Target, a DinB-like domain-containing protein: MEEAMNTTTPFLTIDPVVSDRLVDVYSALDGGNWKKMINNHDELRIRLVSQGIADPENRSSMSWDDANLFFVSCTDLTRDGRPYPLETGISKEKFGRFPYGEGSSISYLRDWIRDSRRDTEHLEEMADLLEKLNSRMSGTSMEKGVGRLQMLGWLTNEETTNLRKAITSRCWIPSAEEPLDGGCHDAAKHIVAHLRAAEKRRCGVLLRIHN

Starting design, a 77-residue minibinder: EDLLELAARVYSMAETAENYPPYYLEFRIVVVIDEAEDEVDELRRNGGDPALTRLFEDLYDKFERVLRDVQREYLGQ

In silico complex, binder last:
Amino acid sequence: MEEAMNTTTPFLTIDPVVSDRLVDVYSALDGGNWKKMINNHDELRIRLVSQGIADPENRSSMSWDDANLFFVSCTDLTRDGRPYPLETGISKEKFGRFPYGEGSSISYLRDWIRDSRRDTEHLEEMADLLEKLNSRMSGTSMEKGVGRLQMLGWLTNEETTNLRKAITSRCWIPSAEEPLDGGCHDAAKHIVAHLRAAEKRRCGVLLRIHN
Amino acid sequence: EDLLELAARVYSMAETAENYPPYYLEFRIVVVIDEAEDEVDELRRNGGDPALTRLFEDLYDKFERVLRDVQREYLGQ
Repeated sequence: MEEAMNTTTPFLTIDPVVSDRLVDVYSALDGGNWKKMINNHDELRIRLVSQGIADPENRSSMSWDDANLFFVSCTDLTRDGRPYPLETGISKEKFGRFPYGEGSSISYLRDWIRDSRRDTEHLEEMADLLEKLNSRMSGTSMEKGVGRLQMLGWLTNEETTNLRKAITSRCWIPSAEEPLDGGCHDAAKHIVAHLRAAEKRRCGVLLRIHN
Repeated sequence: EDLLELAARVYSMAETAENYPPYYLEFRIVVVIDEAEDEVDELRRNGGDPALTRLFEDLYDKFERVLRDVQREYLGQ
């Protein structure tokens, strides 16, 4: 039975990605050399064959759009083809429709943090990584695919660690005008839990939107 | 940062809990737990003493209990 969120707004999920091939696959699909990339990643070649792709070296022979090819190539998937669940204990509603059924913990934190004036450089890194997660794939052929697949952005394993450490640093404070009392700290708690869960899998992360 | 400093920070925050906004207190305890987890990961990666690693893990469990008590008492969870 499909669980209804009982809202008309989209929700967002964060999923683990296999960091050791992530950048290479992204680059190959963003105007790079797919065949050369596949020849350097035997595990990916085997995965694509198991998904029914007869000739994974030949991008032009594949009927899959770039978004679905990226998703299958990079996401840490169960045998059912779903992203492996991150064990955070946090509901989809608390992360993916934060705070009031609109937006996400990621966008809330991005929008409502302010400079603590203790470490502006780490705040700039935090802001940069939050923005990459929210929009890194915007305008690429991988952003949207058949089956309502829509991806916003990704971080490598190293970038995932860097973001978690920036969030737990003293570089930021909540805006006095934030709409939810304690919202930035609650969003930060949710995000840290997801980033740590992905790091335990030695993965990066992918932010997706579900319309 | 060693075990005693982490424990002292949690204990100090718990003693002065009424002086902080509740979500801030919760998040600062989350930060201490996150730092303790990093210490355990560092010990495992560097082949550290298993007994010391277990002490960190035991303190981690204690910190989690403090966090849950804060959530229950101050955040209605």

The site is mostly helical and rich in positive charge, and the binder meets it with its second helix. Binder F27 sits among target I167, W172, H185, A188 and K189, while binder V30 and V31 rest on target K189 and T168. Toward one end of the helix, Y23 lies against target D181, G182 and D186, Y24 meets target H185, and E26 pairs with target K189. Toward the other, D34, E37, D38 and D41 face the target's R164, R196 and K200.

All structures and outcomes here are computed predictions, and none comes from an experiment. Each trial is made from, and compared with, the best design so far, called the template.

## Trial 1: D41→Q

In the model, D41→Q appears to have no effect on binding. D41, at the end of the acidic row, forms a salt bridge with target R196, whereas the neutral glutamine only grazes target K200. The bridge is probably dispensable because three other binder carboxylates also pair with R196. The template keeps D41.

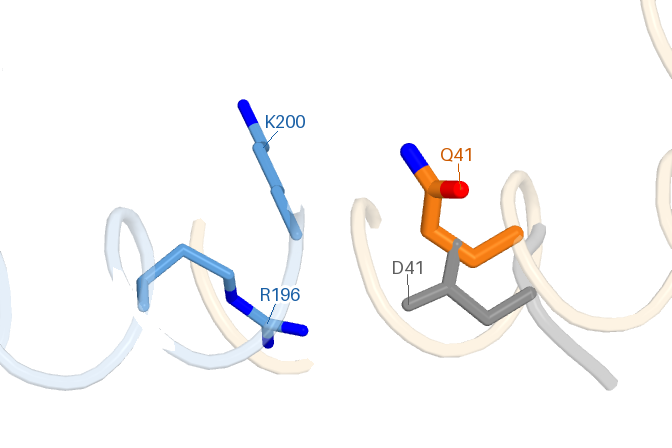
D41→Q, with the old side chain in gray, the new one in orange, and target R196 and K200 in blue. Only one of the repeated predictions is pictured each time, with dashes for its possible hydrogen bonds; the description keeps to bonds found in a majority of the models.

## Trial 2: R28→W and D38→S

Together, R28→W and D38→S are predicted to compromise binding severely. In the template, R28 lies near the like charge of target R170, and D38 bridges target R164 and R196. The model cannot place the variant reliably. Losing those bridges, adding a bulky indole, or both may outweigh any relief from repulsion. Neither swap is kept.

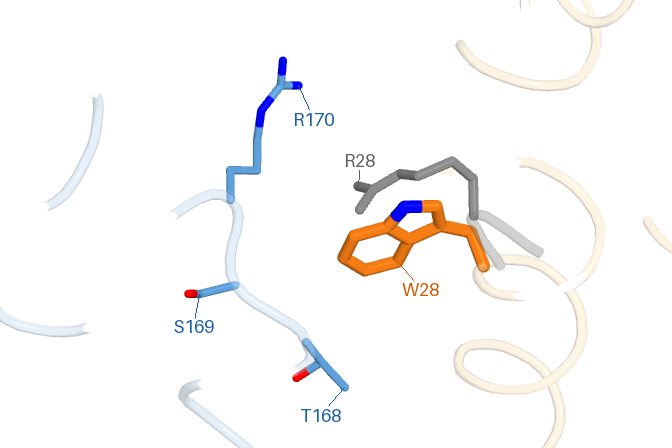
R28→W beside target T168, S169 and R170.

## Trial 3: E26→S

The E26→S variant is expected to lose much of its affinity. E26 lies against target K189 and forms a salt bridge with it, although the acidic target D186 is also close. Serine has neither the charge nor the reach of glutamate, and no dependable complex emerges. The lysine pairing seems to be worth more than the nearby repulsion costs, and E26 stays.

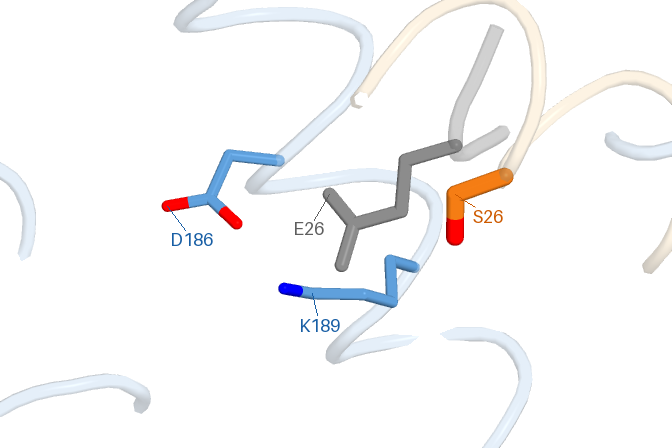
E26→S laid onto the template's pose, with target D186 and K189.

## Trial 4: D38→E

D38→E appears to impair modelled binding greatly. The swap preserves the charge with which D38 engages target R164 and R196, yet the binder's position becomes uncertain. One extra methylene may carry the carboxylate past the point where it can serve both arginines, which would make geometry as important here as charge. The template is unchanged.

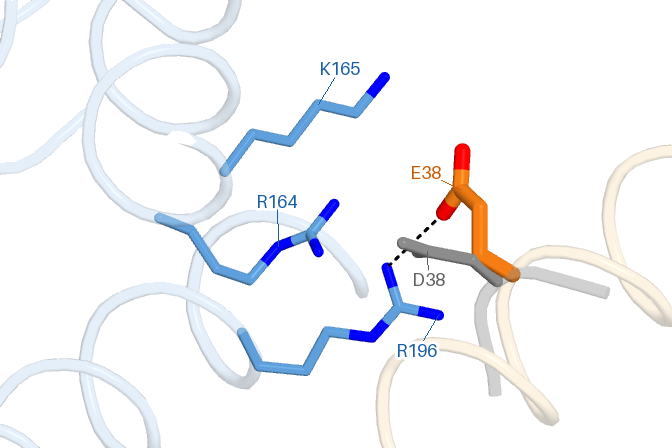
D38→E among target R164, K165 and R196.

## Trial 5: D34→F and D38→Q

By prediction, combining D34→F with D38→Q weakens binding sharply. D34 fits against target R164 and T168, bridges R164 and R196, and also makes a backbone hydrogen bond with R196. The two swaps take two negative charges from this arginine pair and put a large ring in a polar setting. Either could explain why the variant finds no convincing placement, and both are dropped.

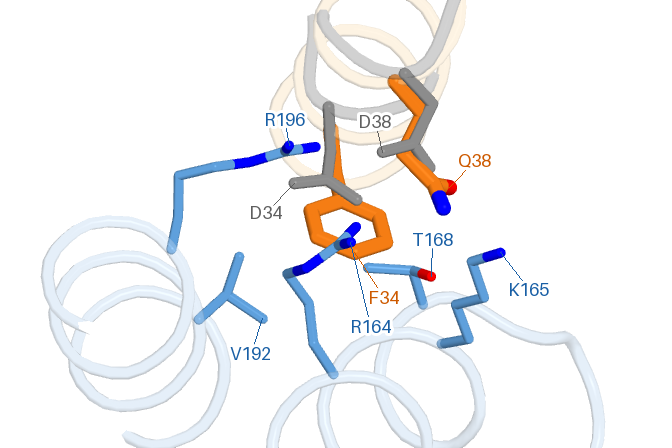
D34→F and D38→Q superimposed on the template's pose, with target R164, K165, T168, V192 and R196.

## Trial 6: F27→T

The F27→T variant is predicted to suffer a large loss of affinity. The phenyl ring occupies the pocket formed by target I167, W172, H185, A188 and K189. Small, polar threonine probably leaves much of that surface uncovered, and the model no longer settles on a bound arrangement. F27 is retained.

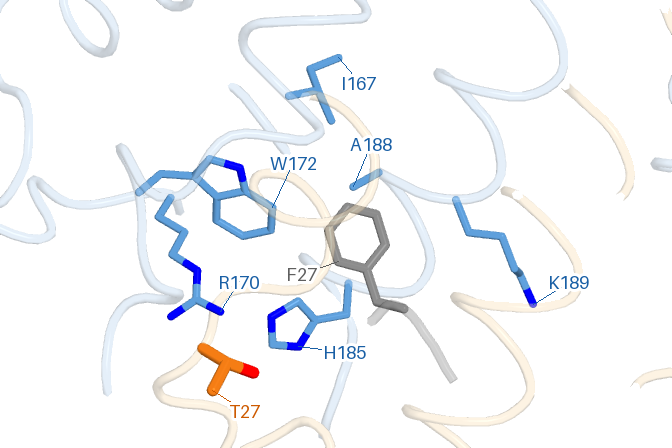
F27→T laid onto the template's pose, amid target I167, R170, W172, H185, A188 and K189.

## Trial 7: Y24→E

Y24→E appears to improve computed binding. Tyrosine and glutamate both lie against target H185, so the contacts alone do not explain the gain. A carboxylate may suit the polar imidazole, or the generally positive site, better than an aromatic ring does. This variant becomes the template.

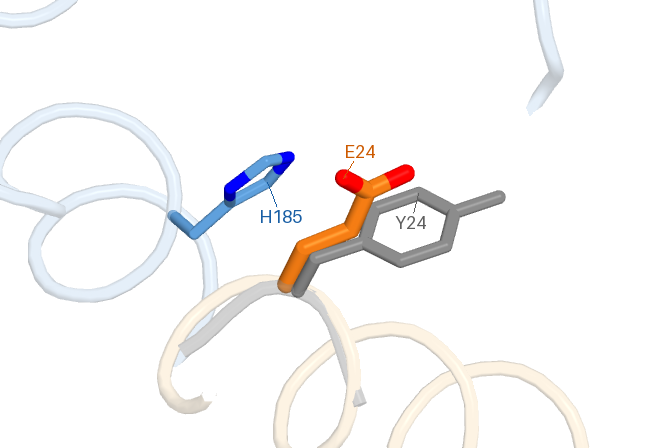
Y24→E next to target H185.

## Trial 8: T16→N and F56→Y

In the model, T16→N with F56→Y boosts binding. Binder position 16 is in a loop and position 56 in the third helix, and neither has a persistent target contact before or after. The effect may be indirect, through the fold that supports the binding helix, and cannot be assigned to either swap alone. Both join E24 in the template.

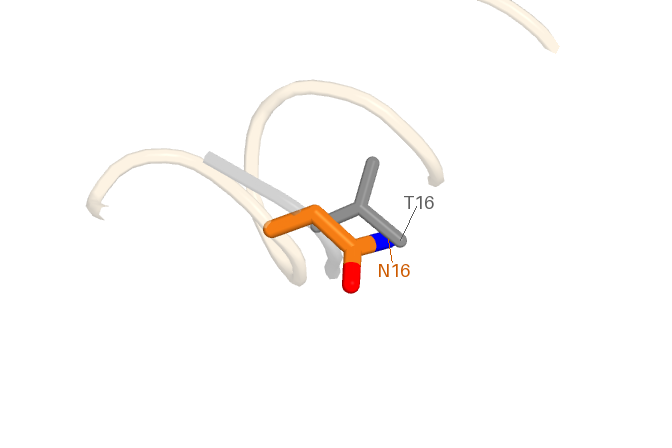
T16→N, with no target residue near enough to be drawn.

## Trial 9: E24→L and D41→E

The variant carrying E24→L and D41→E is expected to lose affinity. Leucine still meets target H185, but E41 holds no stable contact in place of the bridge from D41 to target R196. New packing of binder Y23 on target D181, and of binder R28 on target R170, does not compensate. Since D41→Q gives up the same bridge without evident cost, the lost charge at position 24 is a plausible cause, though this trial does not isolate it. Neither swap carries forward.

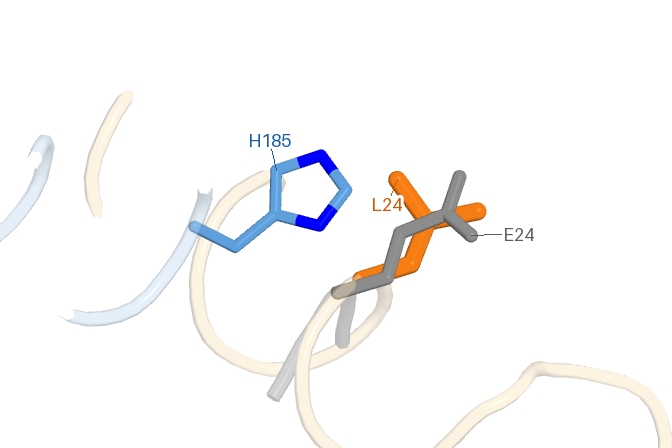
E24→L next to target H185.

## Trial 10: Y23→H and R45→E

Y23→H and R45→E together appear to leave predicted binding about the same. Histidine covers target G182 and D186 as tyrosine does, suggesting that either ring can serve at this edge. Binder position 45, farther along the second helix, has no lasting target contact with either charge. The template keeps Y23 and R45.

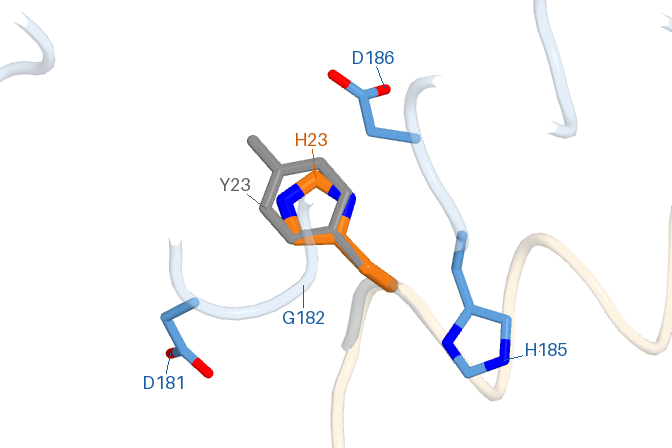
Y23→H beside target D181, G182, H185 and D186.

## Trial 11: E26→D and D34→A

As computed, E26→D with D34→A compromises binding. D26 preserves the packing and salt bridge with target K189 and is no longer close to target D186. A34, however, only brushes target R164 and R196, giving up both salt bridges and the hydrogen bond. Binder D41 also loses its bridge to R196, while binder V30 gains contact with target V192. The contacts point to position 34 as the likelier cause, although neither swap is tested alone. Both are set aside.

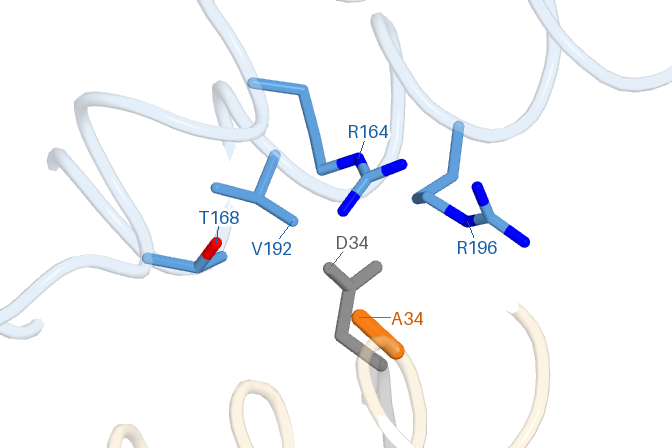
D34→A among target R164, T168, V192 and R196.

## Trial 12: E26→R

The E26→R variant is predicted to have far lower affinity. Arginine could in principle pair with target D186, but it replaces the salt bridge to target K189 with a like charge, and no reliable bound structure results. As with serine, the outcome suggests that the lysine is the partner that matters. E26 remains.

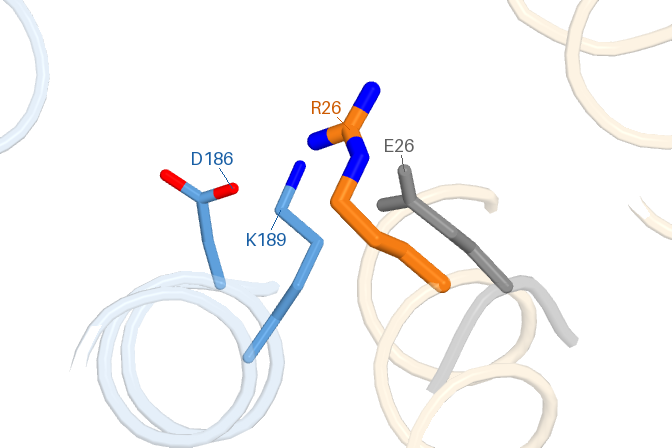
E26→R superimposed on the template's pose, with target D186 and K189.

## Trial 13: E37→Q

E37→Q appears to make little difference to modelled binding. Glutamine still rests against target R196 but lacks the glutamate's salt bridges to R196 and K200. Packing may be enough here, with neighbouring binder aspartates supplying the charge. The template keeps E37.

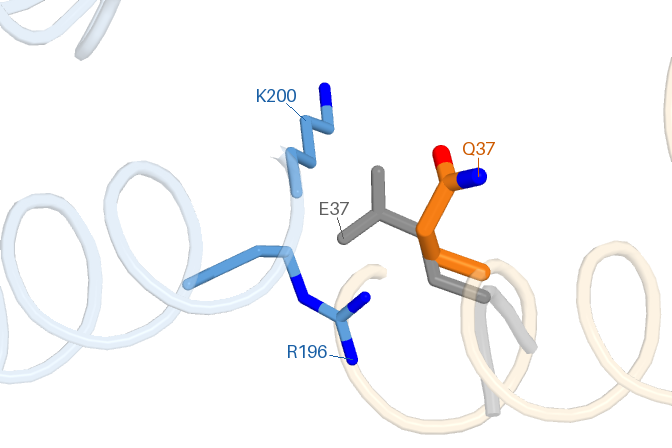
E37→Q beside target R196 and K200.

## Trial 14: F27→M

By prediction, F27→M undermines binding severely. Methionine is hydrophobic and fairly large, yet with it in place of the ring that touches target I167, W172, H185, A188 and K189, the binder cannot be positioned with confidence. Taken with the threonine result, this suggests that the pocket needs a broad, rigid aromatic face. F27 stays.

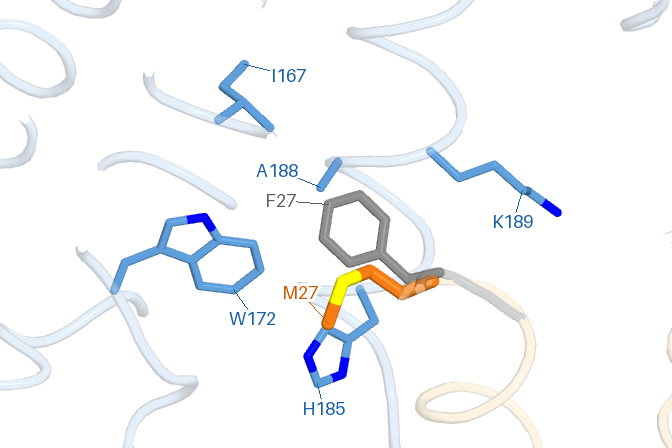
F27→M laid onto the template's pose, amid target I167, W172, H185, A188 and K189.

## Trial 15: E35→N

The E35→N variant is expected to gain affinity. E35, on the binding helix, makes no sustained target contact, and asparagine only skims target T168. So light a touch hardly explains the gain, though removing an unengaged charge from a very acidic stretch of the binder may help. The swap enters the template.

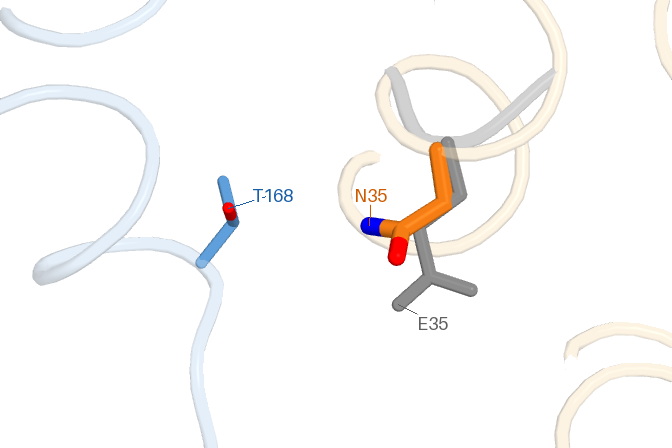
E35→N near target T168.

## The resulting design

The best design overall carries T16→N, Y24→E, E35→N and F56→Y. Its predicted binding is far better than that of the starting design, and its interface is modelled with confidence. The central contacts persist, and at the periphery binder E1 forms a salt bridge with target R170, which also has the like charge of binder R9 nearby.

Final sequence: EDLLELAARVYSMAENAENYPPYELEFRIVVVIDNAEDEVDELRRNGGDPALTRLYEDLYDKFERVLRDVQREYLGQ

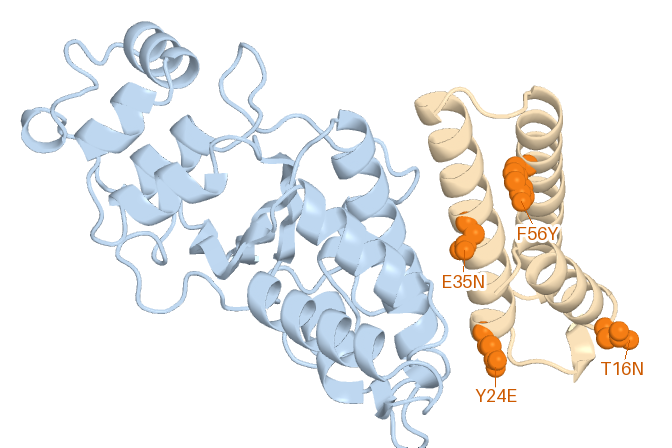
The whole final complex, with the target in pale blue, the binder in pale orange, and side chains that differ from the start as orange spheres.

## What the target wants

The predictions favor a helix that presents an aromatic anchor between well-placed acids. On the binder, that means phenylalanine at 27 for the pocket around target W172, a carboxylate at 26 for target K189, and aspartates at 34 and 38 for target R164 and R196. They also favor glutamate at binder position 24, asparagine at 35, and N16 with Y56 away from the interface. The edges are more forgiving: binder positions 37 and 41 each accept glutamine, and histidine at 23 is tolerated alongside R45→E.

The changes to avoid are a small or flexible replacement for F27, removal or reversal of the charge at 26, and even a one-carbon extension of D38. Replacing D34 also looks unfavorable, though that evidence comes only from paired swaps.